The target is an F-box domain-containing protein from Mycena sanguinolenta.

Target sequence: MSLSNSPIRALLVDPVEEVVRIDAQIAEIELALSQLKEKRALLQAPIDAHKALVSPMRLVPQEILQAIFLSCLPSQHNALIDFNEAPLLLGRVCRHWRSVAYSTPILWSSMHIPPLPERSALPHVLLKQERLVAAWLERSTTCPLSISLFDGFNHATSNPNLGKHLLIL

Starting minibinder sequence: MEDDDDDFELEELEYMISLLKILAKEISKRKEGVSVDLDIDFGGGEKGSPEFKKIKEEFVHNLKEFAEPLKEHFGIRLHVHI

Structure prediction before any mutation:
């Protein structure tokens, strides 16, 4: 058995042993692939179910969605800078609603800028208001603007309820 | 607590001035001739000290004089309440 110490034996790969080793590796990879495919299918099912639940809103024509958004705006005062009210609220529902709302300029043609809410808030509030105003006016494109500022509460003869809503802010 | 009220009045005025400057900047980016309806309410005479009310009235007077050329170029309608 002179082959055990020969450099020539070290250069020779037993083809039968190598094929067996490759086949074992293939079987291991095929098993792992099968397990990954099953896991993928299990994960895909809830993704598909979620898409089916939200799909009807995607079928609504964009013009109908825009009309719904317009109906969400306040009718008694300019739109408030409040993420719990339209139009800001509309951008928080989902990516589709945000895309439609942000590309519907009329939604952004009306805004109310409240007074300073509390003492010592100035730097933070001013920075926030600057960003929101800039974005609001950019989204309005060339629409005629209606902008009301500060305290509408002293407009008692025009709309007492408007002043009350402004204080809620 | 009167000192706190005076400081808040000054902070309110600084906020109002700064915000009006921001609005002027953003409105000036728009195309000439697009109408803008501004309704500015400074919180009426029953709010704040008599001295602060006088300062607000002087500021509003200056604002109206300064805004007149802008009204001609941008179609601005300015309504101011004190």
């Amino acid at each position: 058995m002179s082959l055990s110490n020969s450099p020539i034996r070290a250069l020779l790969v037993d083809p039968v042993e190598e094929v067996v080793r490759i086949d074992a590796q293939i079987a291991e990879i095929e098993l792992a692939l099968s397990q990954l495919k099953e896991k993928r299918a299990l994960l895909q099912a809830p993704i598909d179910a979620h898409k089916a639940l939200v799909s009807p809103m995607r079928l609504v024509p964009q013009e109908i969605l825009q009309a719904i958004f317009l109906s969400c705006l306040p009718s008694q005062h300019n739109a408030l800078i409040d993420f719990n009210e339209a139009p800001l609220l509309l951008g928080r529902v989902c990516r589709h609603w945000r895309s439609v709302a942000y590309s519907t300029p009329i939604l952004w043609s009306s805004m109310h800028i409240p007074p300073l809410p509390e003492r010592s808030a100035l730097p933070h509030v001013l920075l926030k208001q600057e960003r929101l105003v800039a974005a609001w006016l950019e989204r309005s494109t060339t629409c005629p603007l209606s902008i009301s500022l500060f305290d509408g509460f002293n407009h008692a003869t025009s709309n007492p309820n408007l002043g009350k809503h402004l204080l809620i802010l | 607590m009167e000192d706190d009220d005076d400081d808040f009045e000054l902070e309110e005025l600084e906020y109002m001035i700064s915000l009006l400057k921001i609005l002027a900047k953003e409105i000036s980016k728009r195309k000439e001739g697009v109408s803008v309806d501004l309704d500015i309410d400074f919180g009426g005479g029953e709010k704040g000290s008599p001295e602060f009310k006088k300062i607000k009235e002087e500021f509003v007077h200056n604002l109206k004089e300064f805004a007149e050329p802008l009204k001609e170029h941008f179609g601005i309608r300015l309504h101011v309440h004190i």

All structures and binding effects described here are computed rather than measured, and they may be mistaken.

The first candidate carries Val36Ile and Asp39Leu in the binder's first strand. Val36 rests on target Leu145, while Asp39 touches target Ser148 and pairs its backbone with Ile147 and Leu149. The predicted interaction loses much of its strength against the parent sequence, the best design so far. Both positions keep their contacts and Leu39 adds target Leu166, but the binder shifts and its first helix loses packing on target Leu122. That distant loss may outweigh the local gain.

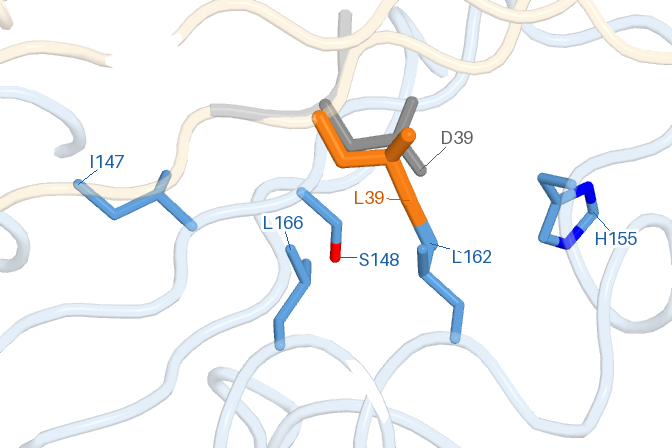
Asp39Leu near target Ile147, Ser148 and Leu166, with the old side chain gray, the new one orange and target residues blue. The close-ups each come from a single predicted structure, whose polar contacts are dashed; the text counts only contacts that most of the models share.

The next candidate combines Asp4Glu and Glu26Phe. The backbone of loop residue Asp4 hydrogen-bonds to target Arg119, and Glu26, in the first helix, lies against target Ala134. These substitutions severely compromise predicted affinity. Glu4 only grazes Arg119, while Phe26 extends to target Leu137 and Glu138. The binder moves and again loses packing on Leu122, possibly to accommodate the ring.

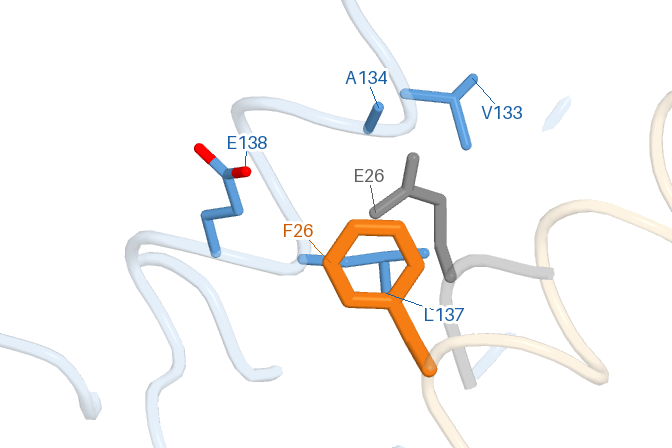
Glu26Phe beside target Ala134, Leu137 and Glu138.

Glu26Thr comes next with Val34Ile, which alters a loop residue resting on target Thr142. For this binder, the modelled association is disfavored relative to the parent sequence. Thr26 trades target Ala134 for Leu137, and Ile34 leaves Thr142 and merely brushes Cys143. Either lost contact could contribute.

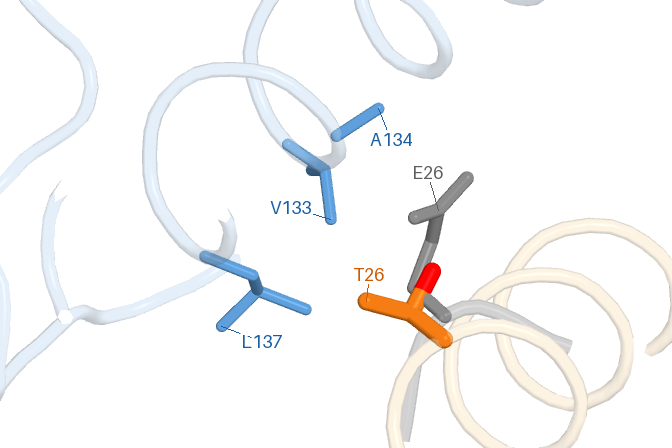
Glu26Thr with target Val133, Ala134 and Leu137.

Glu26Leu is then paired with Leu38Arg, at a strand position that packs against target Ile147. Our model estimates that the pair greatly diminishes binding. No reliable bound structure emerges. Placing a charge against a hydrophobic strand is a plausible cause, though Leu26 may share responsibility.

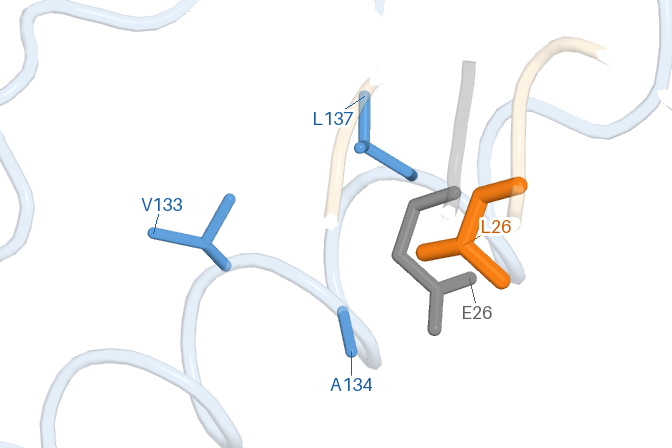
Glu26Leu near target Val133, Ala134 and Leu137.

Glu26Asp and Arg30Ala shorten two side chains. Loop residue Arg30 lies on target Leu145 and hydrogen-bonds to Ser140 and the backbone of Thr141 and Cys143. The predicted interaction is far weaker than that of the parent sequence. The binder's placement is uncertain, but alanine cannot supply arginine's side-chain hydrogen bonds, so an anchor is probably lost.

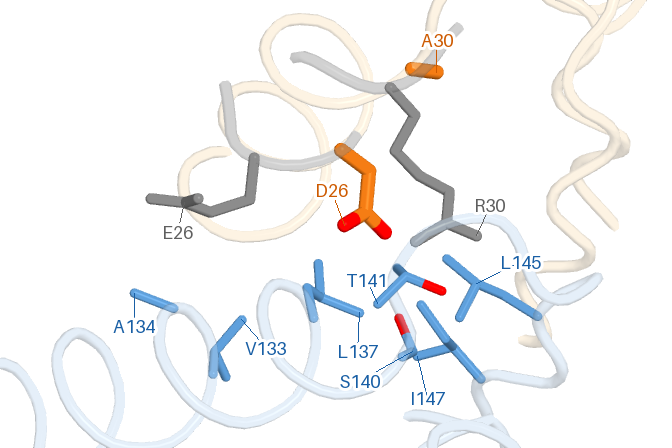
Arg30Ala and Glu26Asp laid onto the parent pose, near target Ala134, Ser140, Thr141 and Leu145.

Asp3Val changes a loop residue with no lasting target contact, and Ile40Met a strand residue seated on target Leu149 and Phe150. Together they sharply compromise predicted affinity. No dependable pose is found. Flexible methionine may fit this patch less well than isoleucine, whose branched shape suits strands, although the substitutions are not tested separately.

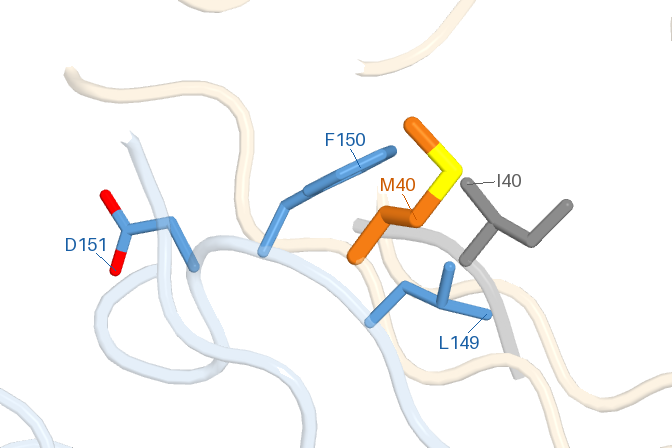
Ile40Met laid onto the parent pose, beside target Leu149, Phe150 and Asp151.

Glu11Tyr accompanies a return of Asp39Leu. Glu11, early in the first helix, touches target Leu116, Ser120 and Leu122 and hydrogen-bonds to the backbone of the latter two. The computed association is less favorable than for the parent sequence. Tyr11 retains only Leu116, and Leu39 loses its strand pairing. In the shifted pose, binder Tyr15 and Leu19 also leave target Phe150, suggesting that both helix and strand sit less well.

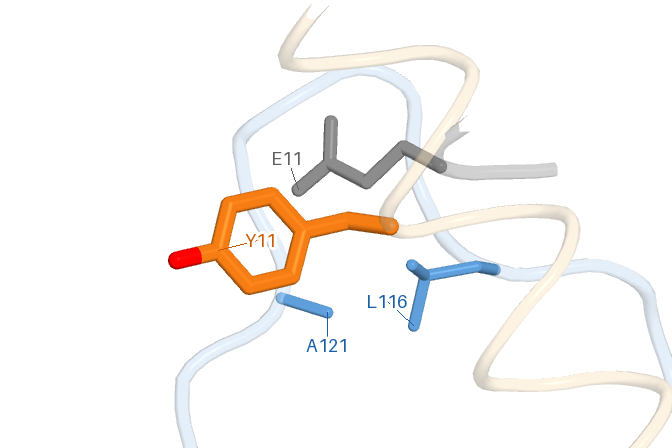
Glu11Tyr near target Leu116 and Ala121, with the old binder laid onto the new pose.

Ile27Gln and Asp39Tyr alter a helix residue that skims target Leu137 and Ile147, and the strand residue beside target Ser148. Our model estimates much diminished binding. Gln27 makes no stable contact, and Tyr39 keeps its backbone bond to Leu149 but loses that to Ile147. Binder Ser35 pairs with Ile147 instead, and Tyr15 loses its bond to target Pro114. The strand appears to have slipped out of register.

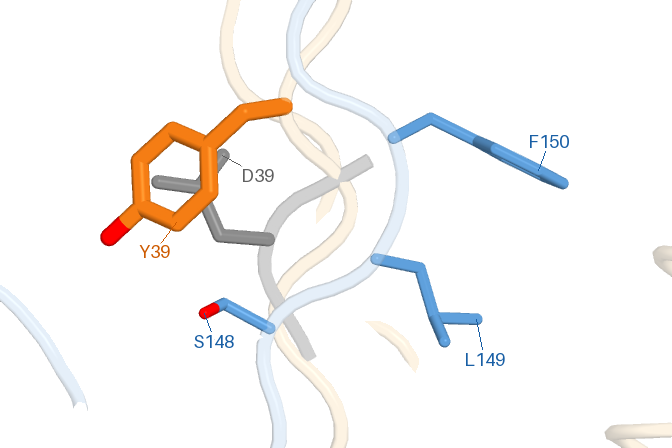
Asp39Tyr near target Ser148, Leu149 and Phe150, with the old binder laid onto the new pose.

Asp4Glu returns with Ile27Val, again changing the residue bonded to target Arg119 and the one skimming Leu137 and Ile147. The modelled interaction loses a great deal of strength against the parent sequence. Glu4 has no steady partner, Val27 only grazes target Leu145, and the displaced helix loses contacts with target Leu122 and Pro114. Even conservative substitutions can apparently reposition a binder.

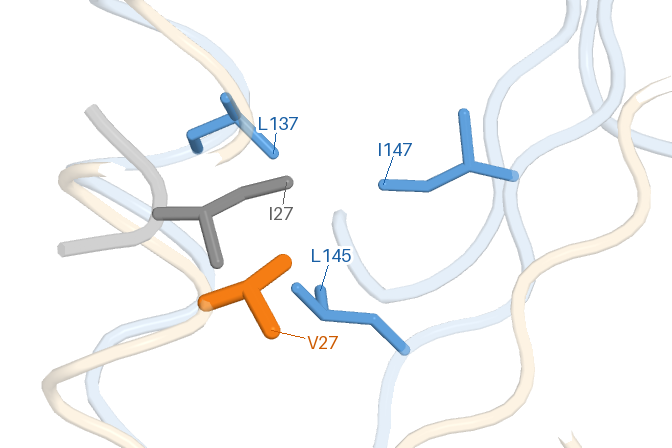
Ile27Val with target Leu137, Leu145 and Ile147.

The next candidate carries Glu11Pro and Asp37Met. Glu11 contacts target Leu116, Ser120 and Leu122, while Asp37 pairs its backbone with target Leu145 and Ile147. These substitutions boost predicted affinity. Pro11 rests on target Arg119, and Met37 preserves the strand pairing. Salt bridges appear from binder Glu12 to Arg119 and from binder Asp39 to target Lys164, although binder Phe8 loses some packing. Proline may stabilize the helix's beginning, and methionine removes a charge near hydrophobic residues, but neither effect is isolated. Both enter the parent sequence.

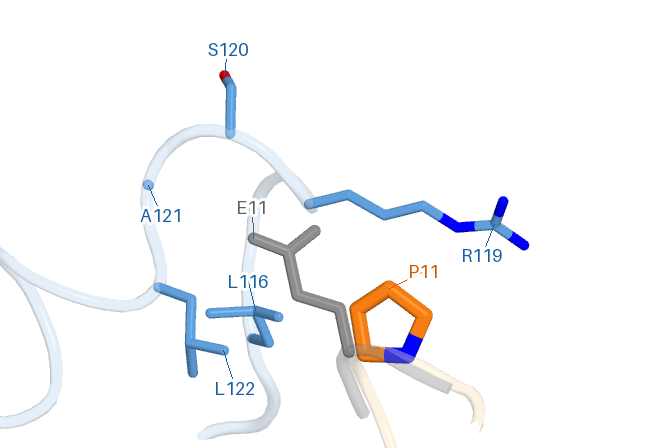
Glu11Pro beside target Leu116, Arg119, Ser120 and Leu122.

Met16Gln and Ile82Val are tried on this new parent. Helix residue Met16 lies on target Phe150, while Ile82, ending the second strand, pairs with target His165 and packs against Leu167. The predicted association is strongly disfavored relative to the parent sequence. With no trustworthy pose, one can only infer that polar glutamine suits the aromatic ring poorly, or that valine gives up useful packing.

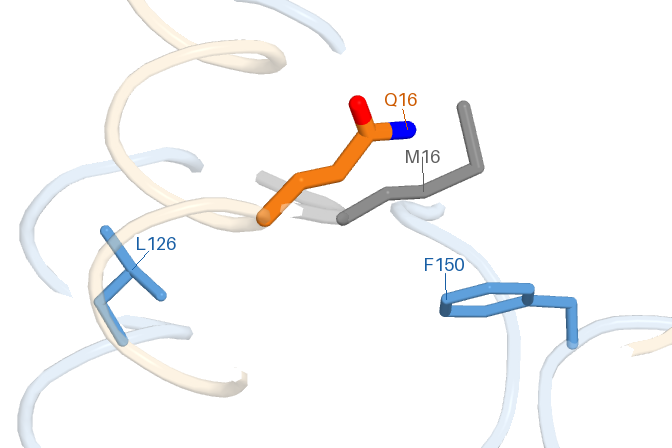
Met16Gln laid onto the parent pose, near target Leu126 and Phe150.

Leu19Met changes a helix residue touching target Ile113 and Phe150. Its companion, Asp41Phe, changes a strand residue that pairs with target Leu149 and Asp151 and touches Lys164. Our model estimates little change in binding. Met19 adds target Gln129, while Phe41 keeps the backbone bonds but leaves Lys164, which also loses its salt bridge to binder Asp39. Gains and losses seem to cancel, and the parent sequence stays.

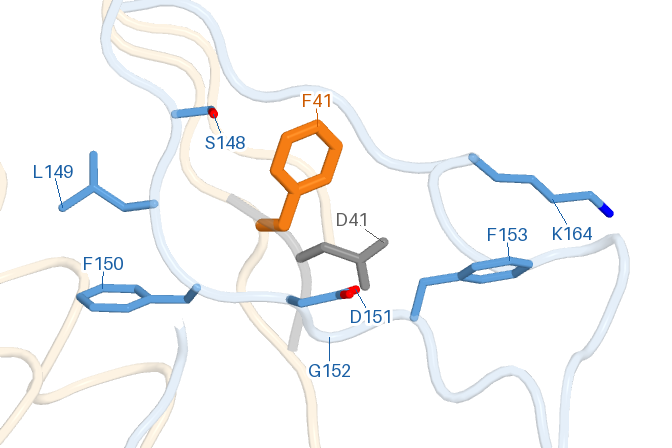
Asp41Phe near target Leu149, Asp151 and Lys164.

Ser18Glu and Ile82Phe alter a helix residue against target Leu126 and the terminal residue against target His165 and Leu167. The computed interaction is much weaker than that of the parent sequence. Glu18 still touches Leu126, but Phe82 has no lasting target contact. The ring may be too bulky for the strand's end, and a charge beside leucine may add to the cost.

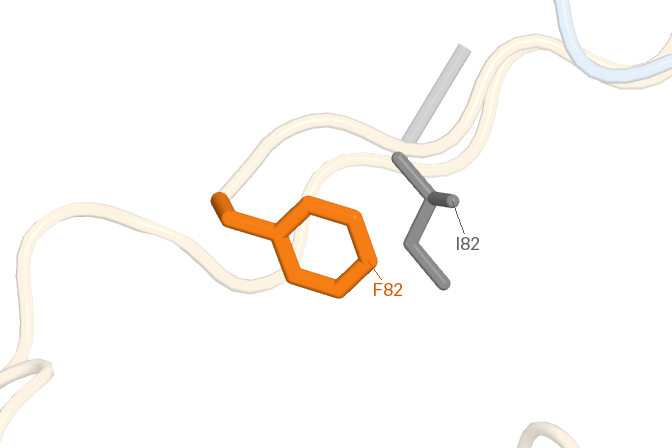
Ile82Phe with the old binder laid onto the new pose and no target residue close enough to draw.

Ile22Val and Arg30Lys follow. Helix residue Ile22 packs against target Glu130 and Val133, while Arg30 touches target Leu145 and hydrogen-bonds to Ser140 and the Thr141 backbone. The pair raises predicted affinity. Val22 keeps both contacts, and Lys30 keeps both hydrogen-bond partners while adding packing and a bond to the backbone of target Leu137. Nearby, binder Lys31 and Ser35 settle on target Thr142 and Pro144. The slimmer side chains may let this loop sit closer, and both are carried into the parent sequence.

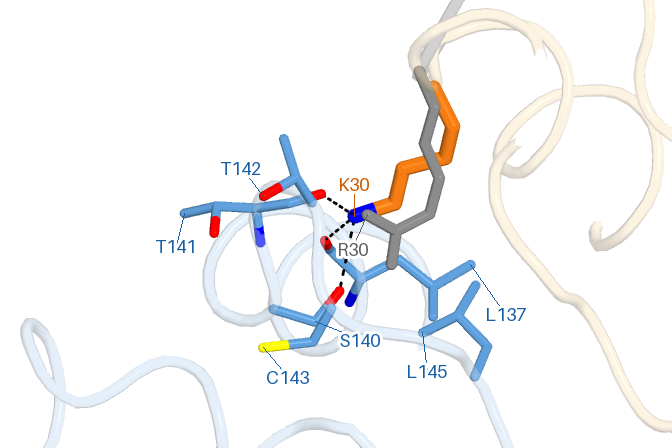
Arg30Lys among target Leu137, Ser140, Thr141 and Leu145.

Asp41Phe and Ile82Val are now combined. In this parent, Asp41 also hydrogen-bonds to target His155, and Ile82 still contacts target His165 and Leu167. The modelled association is on par with the parent sequence, which is retained. Phe41 loses His155 and its backbone bond to Asp151, and Val82 keeps its pairing but leaves Leu167. New packing by binder Leu19 and Leu23 may compensate. Valine's acceptance here points to Met16Gln as the likelier cause of the earlier loss, though the parent differs.

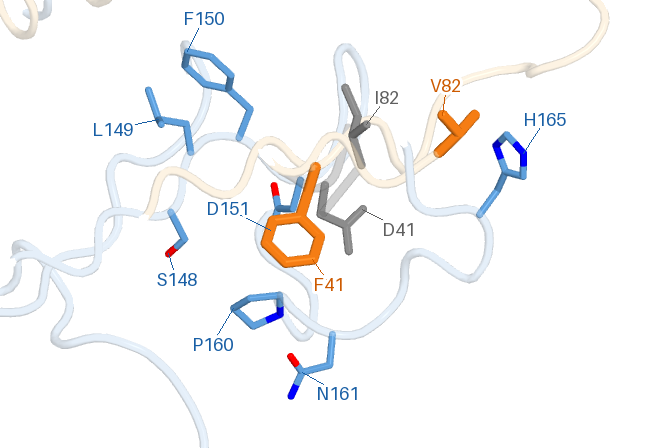
Asp41Phe and Ile82Val near target Ser148, Asp151 and His165.

Tyr15Glu is paired with Asp39Leu. Helix residue Tyr15 hydrogen-bonds to the target Pro114 backbone and nestles among Pro115, Leu116, Leu122, Val125 and Leu126, while Asp39 forms its salt bridge to target Lys164. Our model estimates greatly diminished binding. Glu15 only skims target Leu116, Pro117 and Glu118, and neighboring helix contacts disappear. Leu39 keeps its strand pairing but loses the salt bridge. Glutamate is probably a poor filling for this hydrophobic pocket, though every candidate with Asp39Leu also fares worse.

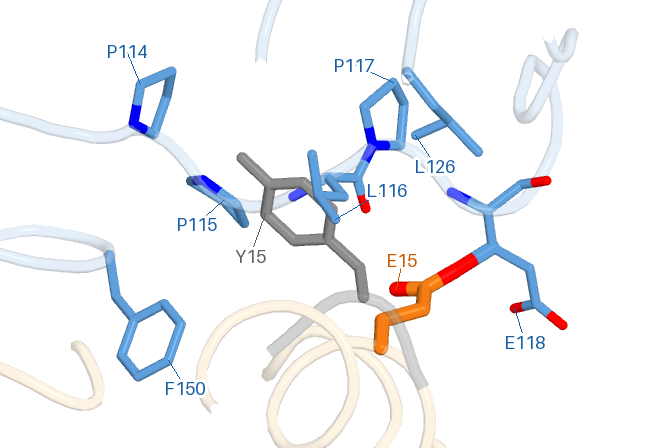
Tyr15Glu near target Pro114, Pro115, Leu116 and Leu126.

The best design overall carries Glu11Pro, Ile22Val, Arg30Lys and Asp37Met. It is predicted to bind far better than the starting design, with a confidently modelled interface.

Final sequence: MEDDDDDFELPELEYMISLLKVLAKEISKKKEGVSVMLDIDFGGGEKGSPEFKKIKEEFVHNLKEFAEPLKEHFGIRLHVHI

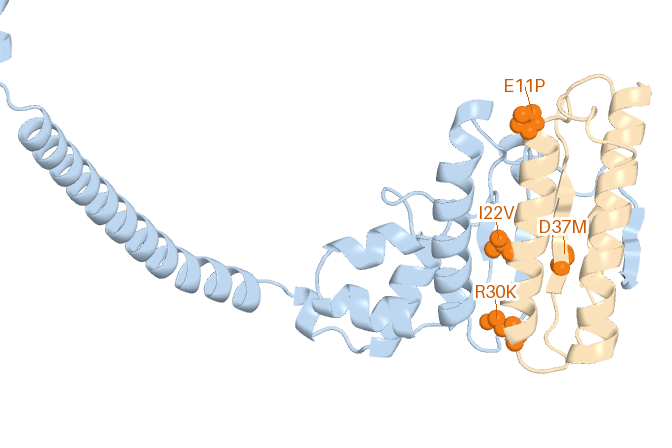
The final complex, with the target pale blue, the binder pale orange and side chains that differ from the start as orange spheres.

The predictions favor a binder that lays a helix on this target's hydrophobic surface and pairs strands with its exposed backbone. On the helix, they favor aromatic Tyr15 in the pocket around target Leu116 and Leu122, nonpolar residues at 16 and 19 against target Phe150, and compact Val22 against target Val133. Pro11 and acidic Glu12 suit target Arg119, while Lys25 complements target Glu130. Position 30 appears to need a long hydrogen-bond donor for the target's Ser140 region, with lysine in the best design.

In the first strand, the predictions favor unbroken pairing with target Leu145 through Asp151, hydrophobic Leu38 and Ile40, methionine at 37, and Asp39 facing target Lys164. Position 41 tolerates aspartate or phenylalanine. The second strand pairs with target His165 through Leu169 and accepts isoleucine or valine at 82.

The predictions argue against charges at 15 or 38, glutamine at 16, alanine at 30, a ring at 82, and replacing Glu26, Ile27 or Asp39. Because substitutions are tested in pairs, these individual preferences remain inferences. Above all, the predictions favor keeping the helix seated and the strands in register, since an added local contact can come with larger losses elsewhere.